Q: The target is a DUF2829 domain-containing protein from Hyphomicrobiales, and the binder is a nanobody, both numbered sequentially.

Target sequence: MITSHEAIKAVREGHRIARSGWNGKGMYVYRYDVEGFKPVLVICTASGAHQMGWVFSQDDIFSDDWEIIQ

Starting nanobody: QVQLQESGGGLVQAGGSLRLSCAASGNISSIYGMGWYRQAPGKEREFVASIEWSGSTNYADSVKGRFTISRDNAKNTVYLQMNSLKPEDTAVYYCAVLGESRGADYEPRIYWGQGTQVTVSS

Predicted starting complex, target first:
Amino acid sequence: MITSHEAIKAVREGHRIARSGWNGKGMYVYRYDVEGFKPVLVICTASGAHQMGWVFSQDDIFSDDWEIIQ
Amino acid sequence: QVQLQESGGGLVQAGGSLRLSCAASGNISSIYGMGWYRQAPGKEREFVASIEWSGSTNYADSVKGRFTISRDNAKNTVYLQMNSLKPEDTAVYYCAVLGESRGADYEPRIYWGQGTQVTVSS
């Protein structure tokens, strides 16, 4: 498990990240690039939706249960 | 799903102006941003201009100072004001929308319009 600081670095570098507290429901956050736009964070939700513009909540920022996933 | 309706293309002489419109409908709450891209015959599609729903804009260097992207949030419509047009601006112009997708293993979805022809004569 890693800090939110380490998780932010990892997702900026193109890794998928998730919190252990999401209980392995297949949720993860990743970077998506489209020419002409700033990089955007996308969450794949437990229902399988890919939602652009995901932001870290207060709880996410102050949690150290982050993981880098495949 | 998001549906796109483009309009405003046509034939214009060099130095002239055109205004393109792109109206988005459908699942509008999933729109992250909209952009304009163009493709000339025999060339790859290239970025022209973008606007995020936050209001941030971006332009390709070749159009800065001549083209202005804007939006009407009430109509979910973006516009491309194209001034000082050059023959090199001749292309099919495509509206694109960055939106939500559903389903396991699906990527985020880019919705493309059908394109509108812009022809700039010398």

A: All the structures and effects discussed here are computed predictions of the interface, not measurements.

Q: What does E107K do in the nanobody's CDR3?

A: The predicted effect is neutral, so the starting design stays as the reference. Glu107 only grazes target Tyr30, and lysine only grazes target His50. Some neighbouring contacts shift, but this position appears indifferent to the sign of its charge.

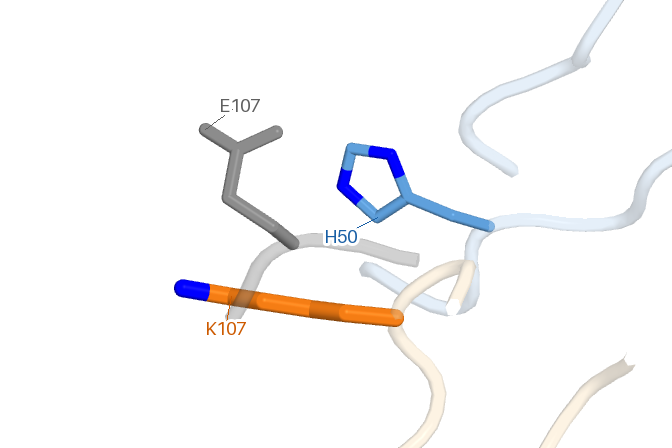
E107K beside target His50, with the old side chain gray, the new one orange and the target blue. In every panel, a dashed line is a polar contact in that particular model; the text goes by what most predictions agree on, which may be fewer bonds.

Q: And P108I, one position along?

A: That mutant is a poorer predicted binder. Pro108 rests against Tyr30, Tyr32, Val42 and Met52 on the target's strands, whereas the isoleucine version cannot be placed reliably. Both residues are nonpolar, so proline's compact ring or its restraint on the backbone probably matters.

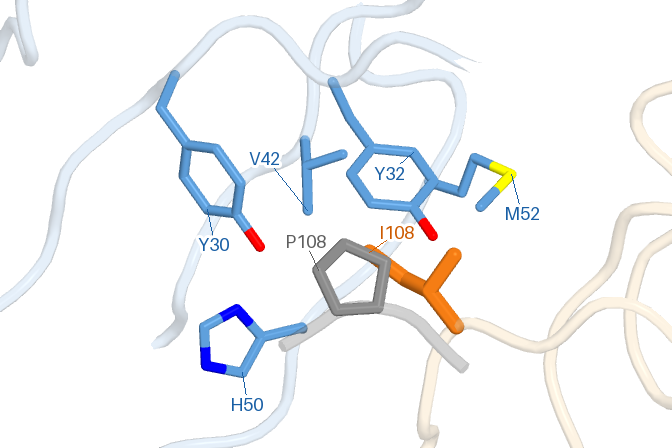
P108I with target Tyr30, Tyr32, Val42, His50 and Met52.

Q: What about shortening a CDR3 side chain with R102A?

A: Predicted binding is about the same. Arg102 lies against target Ala49, and alanine keeps no consistent contact, which suggests that the arginine contributes little.

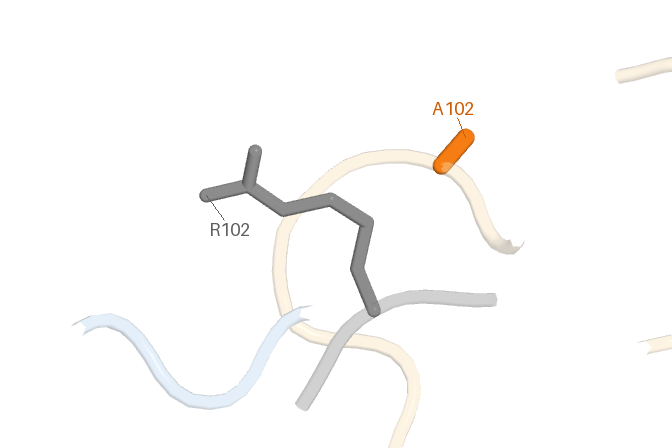
R102A, with no target residue near enough to draw.

Q: How does E52M in CDR2 fare with G103H, D105V and P108M in CDR3?

A: The combination is a predicted loss. In the reference, Glu52 meets target Phe37, while Gly103 and Asp105 merely skim the target's Gly48 to His50 stretch. The mutant's position is uncertain. Replacing the well-packed Pro108 is a plausible cause, though the mutations cannot be separated.

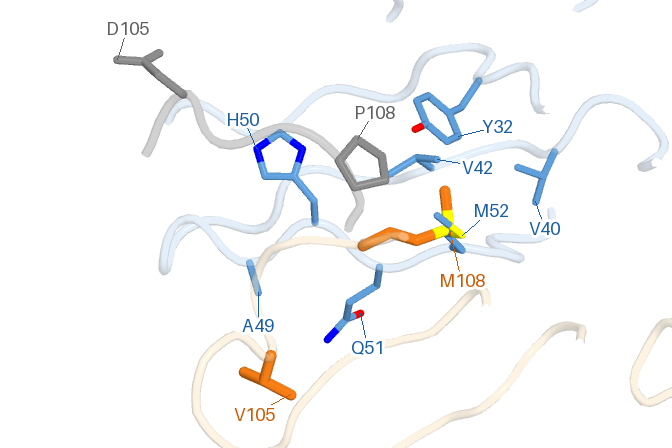
P108M and D105V on the reference pose, near target Tyr32, Val42, His50 and Met52.

Q: Does a larger aromatic ring in CDR3, Y106W, change anything?

A: By the score, the two are about level. Either residue hydrogen-bonds to target His50 through its own backbone, which may explain why the ring matters little. Binder Pro108 loses its contact with target Val42 at no evident cost.

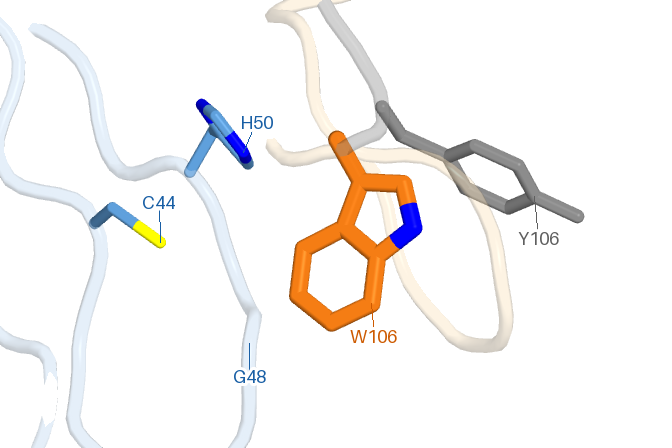
Y106W with target Cys44, Gly48 and His50.

Q: What happens with Y32D in the nanobody's CDR1?

A: It is predicted to bind more weakly. The binder's Tyr32 covers target Val40, Met52 and Gly53, and with aspartate no dependable binding arrangement emerges. A short, charged side chain is probably a poor substitute for a broad ring on this nonpolar patch.

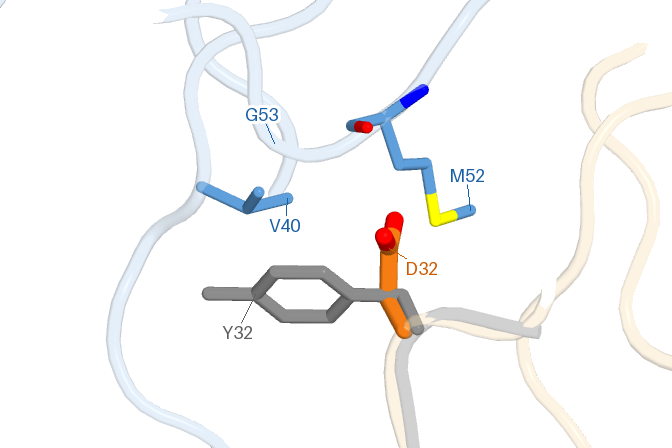
Y32D on the reference pose, with target Val40, Met52 and Gly53.

Q: What about G33E, E52D, E100D and P108E, spread over all three CDRs?

A: The predicted effect is negative. Originally, Gly33 and Glu52 sit by target Phe37, and Glu100 leans on target Gln51. Their new contacts are unknown because the modelled complex is unreliable. Putting a carboxylate in Pro108's largely hydrophobic site could be costly, but the other mutations may contribute.

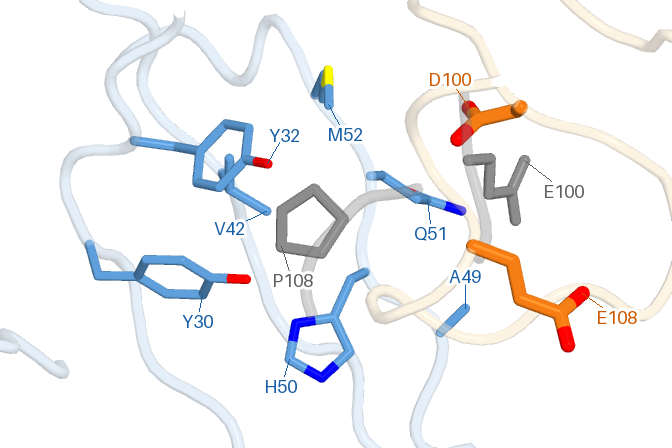
P108E and E100D on the reference pose, near target Tyr32, Val42, Gln51 and Met52.

Q: And S50I in CDR2 with L98D and R102L in CDR3?

A: This mutant is inferior by the score, and its placement is doubtful. Isoleucine lacks the hydroxyl with which Ser50 can hydrogen-bond to the backbone of target Gly36. Aspartate brings charge to where Leu98 nestles against target Val34, Phe37 and Met52. Either seems a likelier cause than losing the apparently dispensable Arg102.

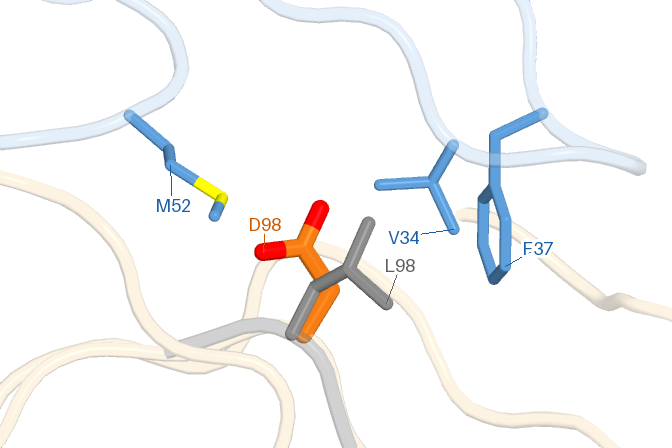
L98D on the reference pose, with target Val34, Phe37 and Met52.

Q: What if position 102 keeps its charge, with R102K?

A: There is essentially no predicted change. Like alanine, lysine gives up the contact with target Ala49 and forms no lasting replacement. Neither length nor charge seems important here.

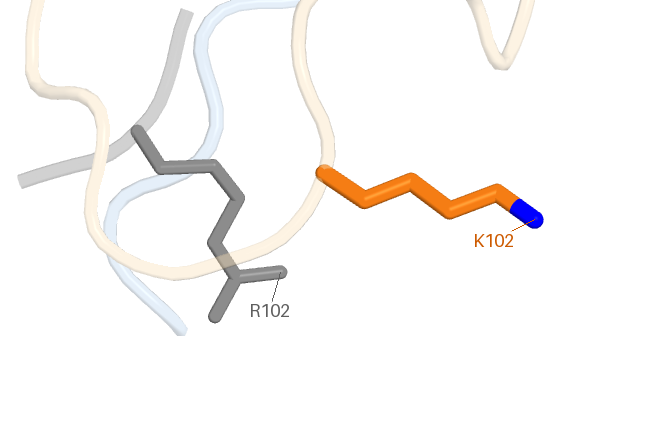
R102K, with no target residue close enough to appear.

Q: How does E52Q in CDR2 compare?

A: It is a better predicted binder and becomes the reference. Gln52 keeps the contact with target Phe37, adds one with target Lys38, and hydrogen-bonds to that lysine's backbone. An amide can donate hydrogen bonds as well as accept them, which may help. Other contacts also rearrange: binder Tyr32 leaves target Val40 and bonds to the backbone of target Met52.

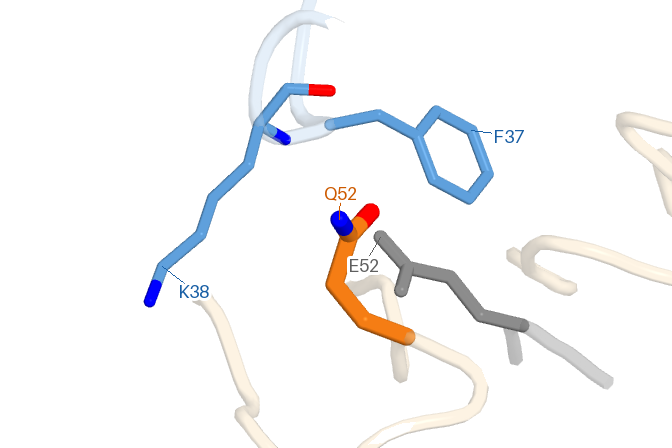
E52Q with target Phe37 and Lys38.

Q: What follows from reverting that with Q52E while adding E100I and Y106S?

A: A predicted gain, and this mutant is the new reference. Position 52 loses its hold on target Lys38. Ile100 gives up glutamate's hydrogen bond to the backbone of target Met52, but lies across His50, Gln51 and Met52. Ser106 only brushes target Gly48 and Ala49, where tyrosine had been resting. Isoleucine's nonpolar packing may drive the gain, although it is never tested alone.

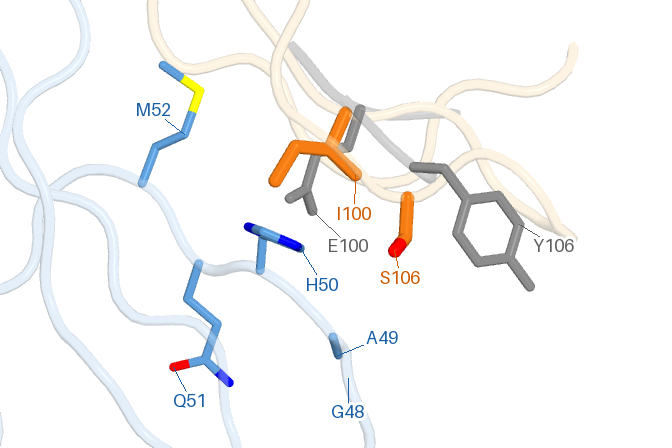
E100I and Y106S with target Gly48, Ala49, His50, Gln51 and Met52.

Q: What about G35V in CDR1 with L98Y, S106W and P108L?

A: The mutant is predicted to bind much more weakly, and its orientation on the target is unresolved. Every replacement adds bulk. Tryptophan was tolerated at 106 earlier, so crowding seems likelier at Leu98 and Pro108, which both meet target Tyr32 and Met52, or at Gly35 near target Phe37.

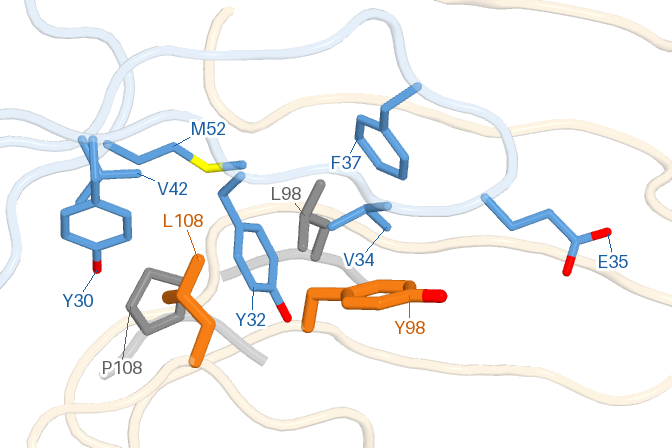
P108L and L98Y with target Tyr32, Val34, Phe37, Val42 and Met52.

Q: How do Y32W, G99A, D105G and I110L do together?

A: They are superior by the score, and all are carried into the reference. Binder Trp32 covers the same target residues as tyrosine, Val40, Met52 and Gly53, with a larger ring. Leu110 settles against target Val34, which isoleucine only grazed. Ala99 and Gly105 make marginal contact, and binder Glu52 eases away from target Phe37. Fuller hydrophobic packing is a reasonable explanation, but no single mutation can be credited.

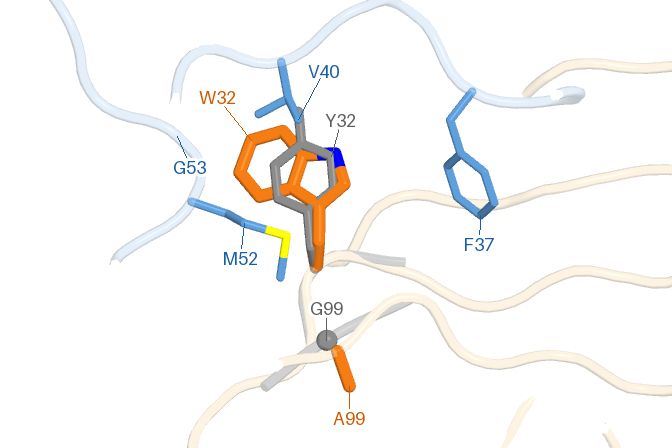
Y32W and G99A with target Phe37, Val40, Met52 and Gly53.

Q: And G33L in CDR1 with E107G and P108R?

A: The predicted effect is strongly negative, with no trustworthy model of the complex. In the reference, Glu107 rests on target His50, and Pro108's backbone hydrogen-bonds to target Tyr32. A long, charged arginine probably fits proline's site badly. Glycine may also loosen CDR3, and Leu33 may crowd target Phe37.

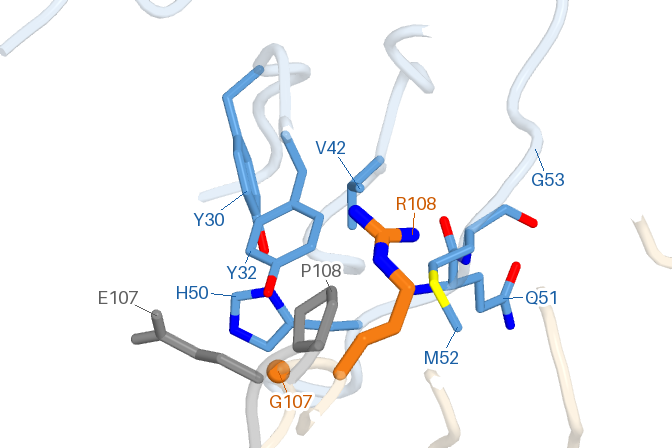
P108R and E107G on the reference pose, near target Tyr32, Val42, His50 and Met52.

Q: What do W32V, M34L, S50Y and L110V do to the nanobody?

A: They make it a far poorer predicted binder, whose contacts cannot be assigned with confidence. Valines offer less surface than Trp32 and Leu110, which cover target Val40 and Val34, respectively. Tyrosine may be too large for Ser50's place beside target Gly36, while Met34 hardly reaches the target. The loss may have several sources.

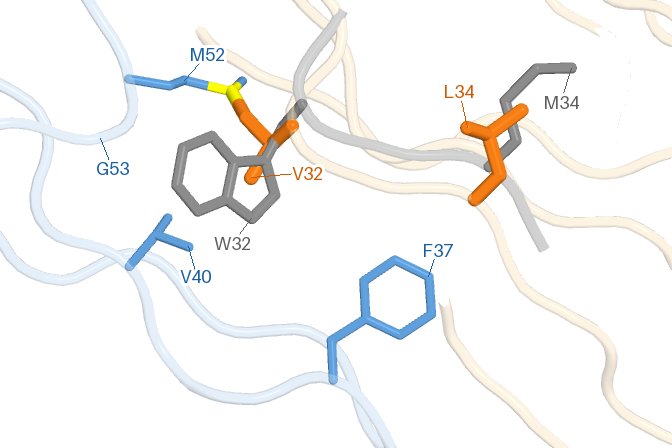
W32V and M34L with target Phe37, Val40, Met52 and Gly53.

Q: What does N58M do in CDR2?

A: It is predicted to bind more tightly, so it becomes the reference. Asn58 hydrogen-bonds to the backbone of target Gly36. Methionine gives that up and instead lies along Gly36 and Phe37. Its flexible, nonpolar side chain apparently gains more from this loop than the hydrogen bond provided.

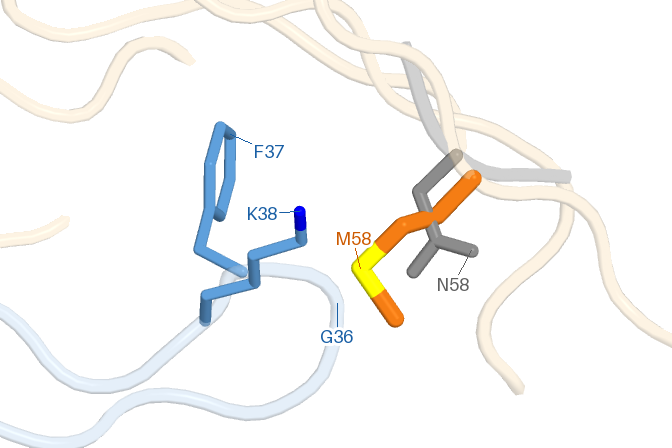
N58M with target Gly36, Phe37 and Lys38.

Q: How about W53N in CDR2 with E107K and R109H?

A: The mutant roughly ties with the reference by the score and is not adopted. Position 53 has no stable contact either way, Lys107 rests on target His50 as glutamate does, and position 109 still just skims target Tyr32. These positions appear tolerant.

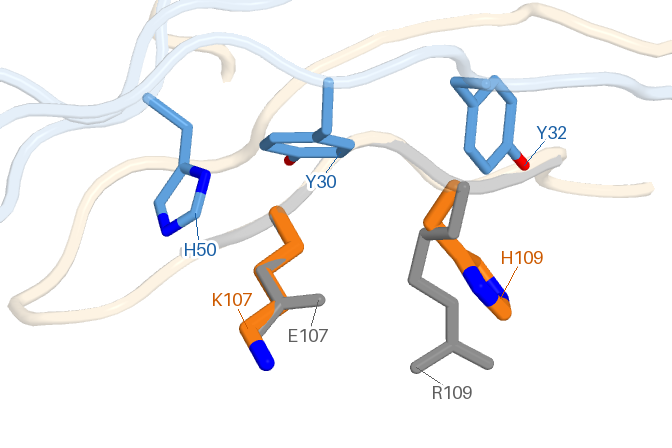
E107K and R109H with target Tyr30, Tyr32 and His50.

Q: And S50M, E52F, S106N and P108L?

A: That is a large predicted loss, and the model finds no convincing way to seat the nanobody. Glu52 and Ser106 have only faint contacts to lose. Suspicion falls more on Ser50, with its hydrogen bond to target Gly36, and on Pro108, set against target Tyr32, Val42 and Met52, though the mutations are confounded.

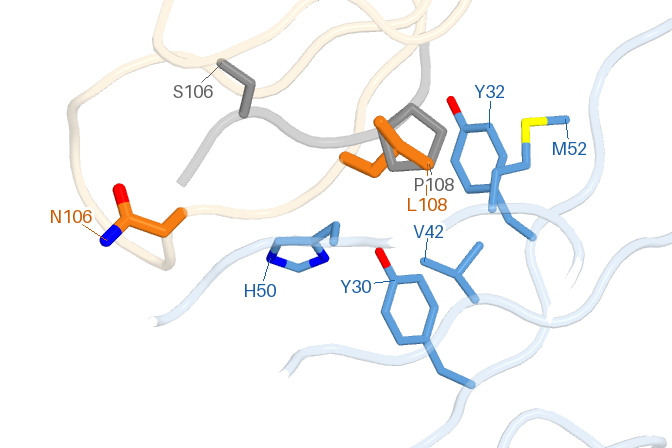
P108L and S106N with target Tyr30, Tyr32, Val42, His50 and Met52.

Q: Which design comes out best overall?

A: The reference established by N58M, which also carries Y32W, G99A, E100I, D105G, Y106S and I110L. It is a far better predicted binder than the start, although its modelled interface is only moderately confident.

Final nanobody: QVQLQESGGGLVQAGGSLRLSCAASGNISSIWGMGWYRQAPGKEREFVASIEWSGSTMYADSVKGRFTISRDNAKNTVYLQMNSLKPEDTAVYYCAVLAISRGAGSEPRLYWGQGTQVTVSS

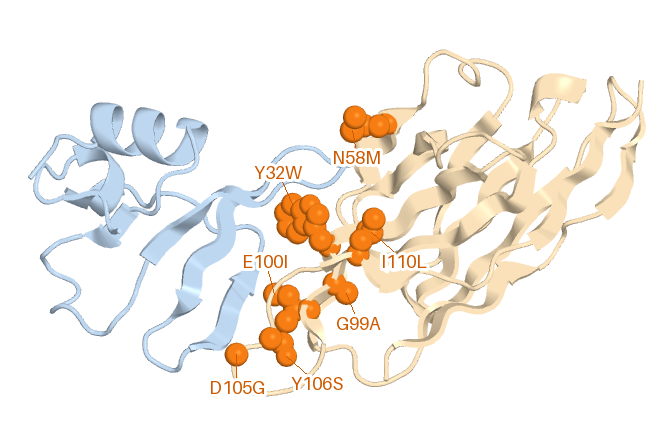
The whole final complex, with the target pale blue, the binder pale orange and side chains that differ from the start as orange spheres.

Q: What does this target want from a binder?

A: The predictions favor nonpolar coverage of the target's strands around Met52. That means a large aromatic at binder position 32 over target Val40, Met52 and Gly53, and proline at 108 against target Tyr32, Val42 and Met52. Aliphatic side chains complete the surface: Leu98 between target Val34, Phe37 and Met52, Ile100 on target His50 and Met52, and Leu110 on target Val34. The support for Ile100, Leu110 and tryptophan over tyrosine comes only from combined mutations.

At the target's Glu35 to Phe37 loop, the favored design keeps a small hydrogen-bonding Ser50 and adds a nonpolar Met58. Its framework Tyr37 bonds to the backbone of target Glu35, with framework Phe47 packed alongside. Binder positions 53, 102, 106 and 109 look permissive, and 107 accepts either charge.

The predictions argue against replacing Pro108, since every mutant that does so loses, and against aspartate at binder position 32. With less certainty, they also disfavor charge or extra bulk at 98 and larger side chains at 33 and 50.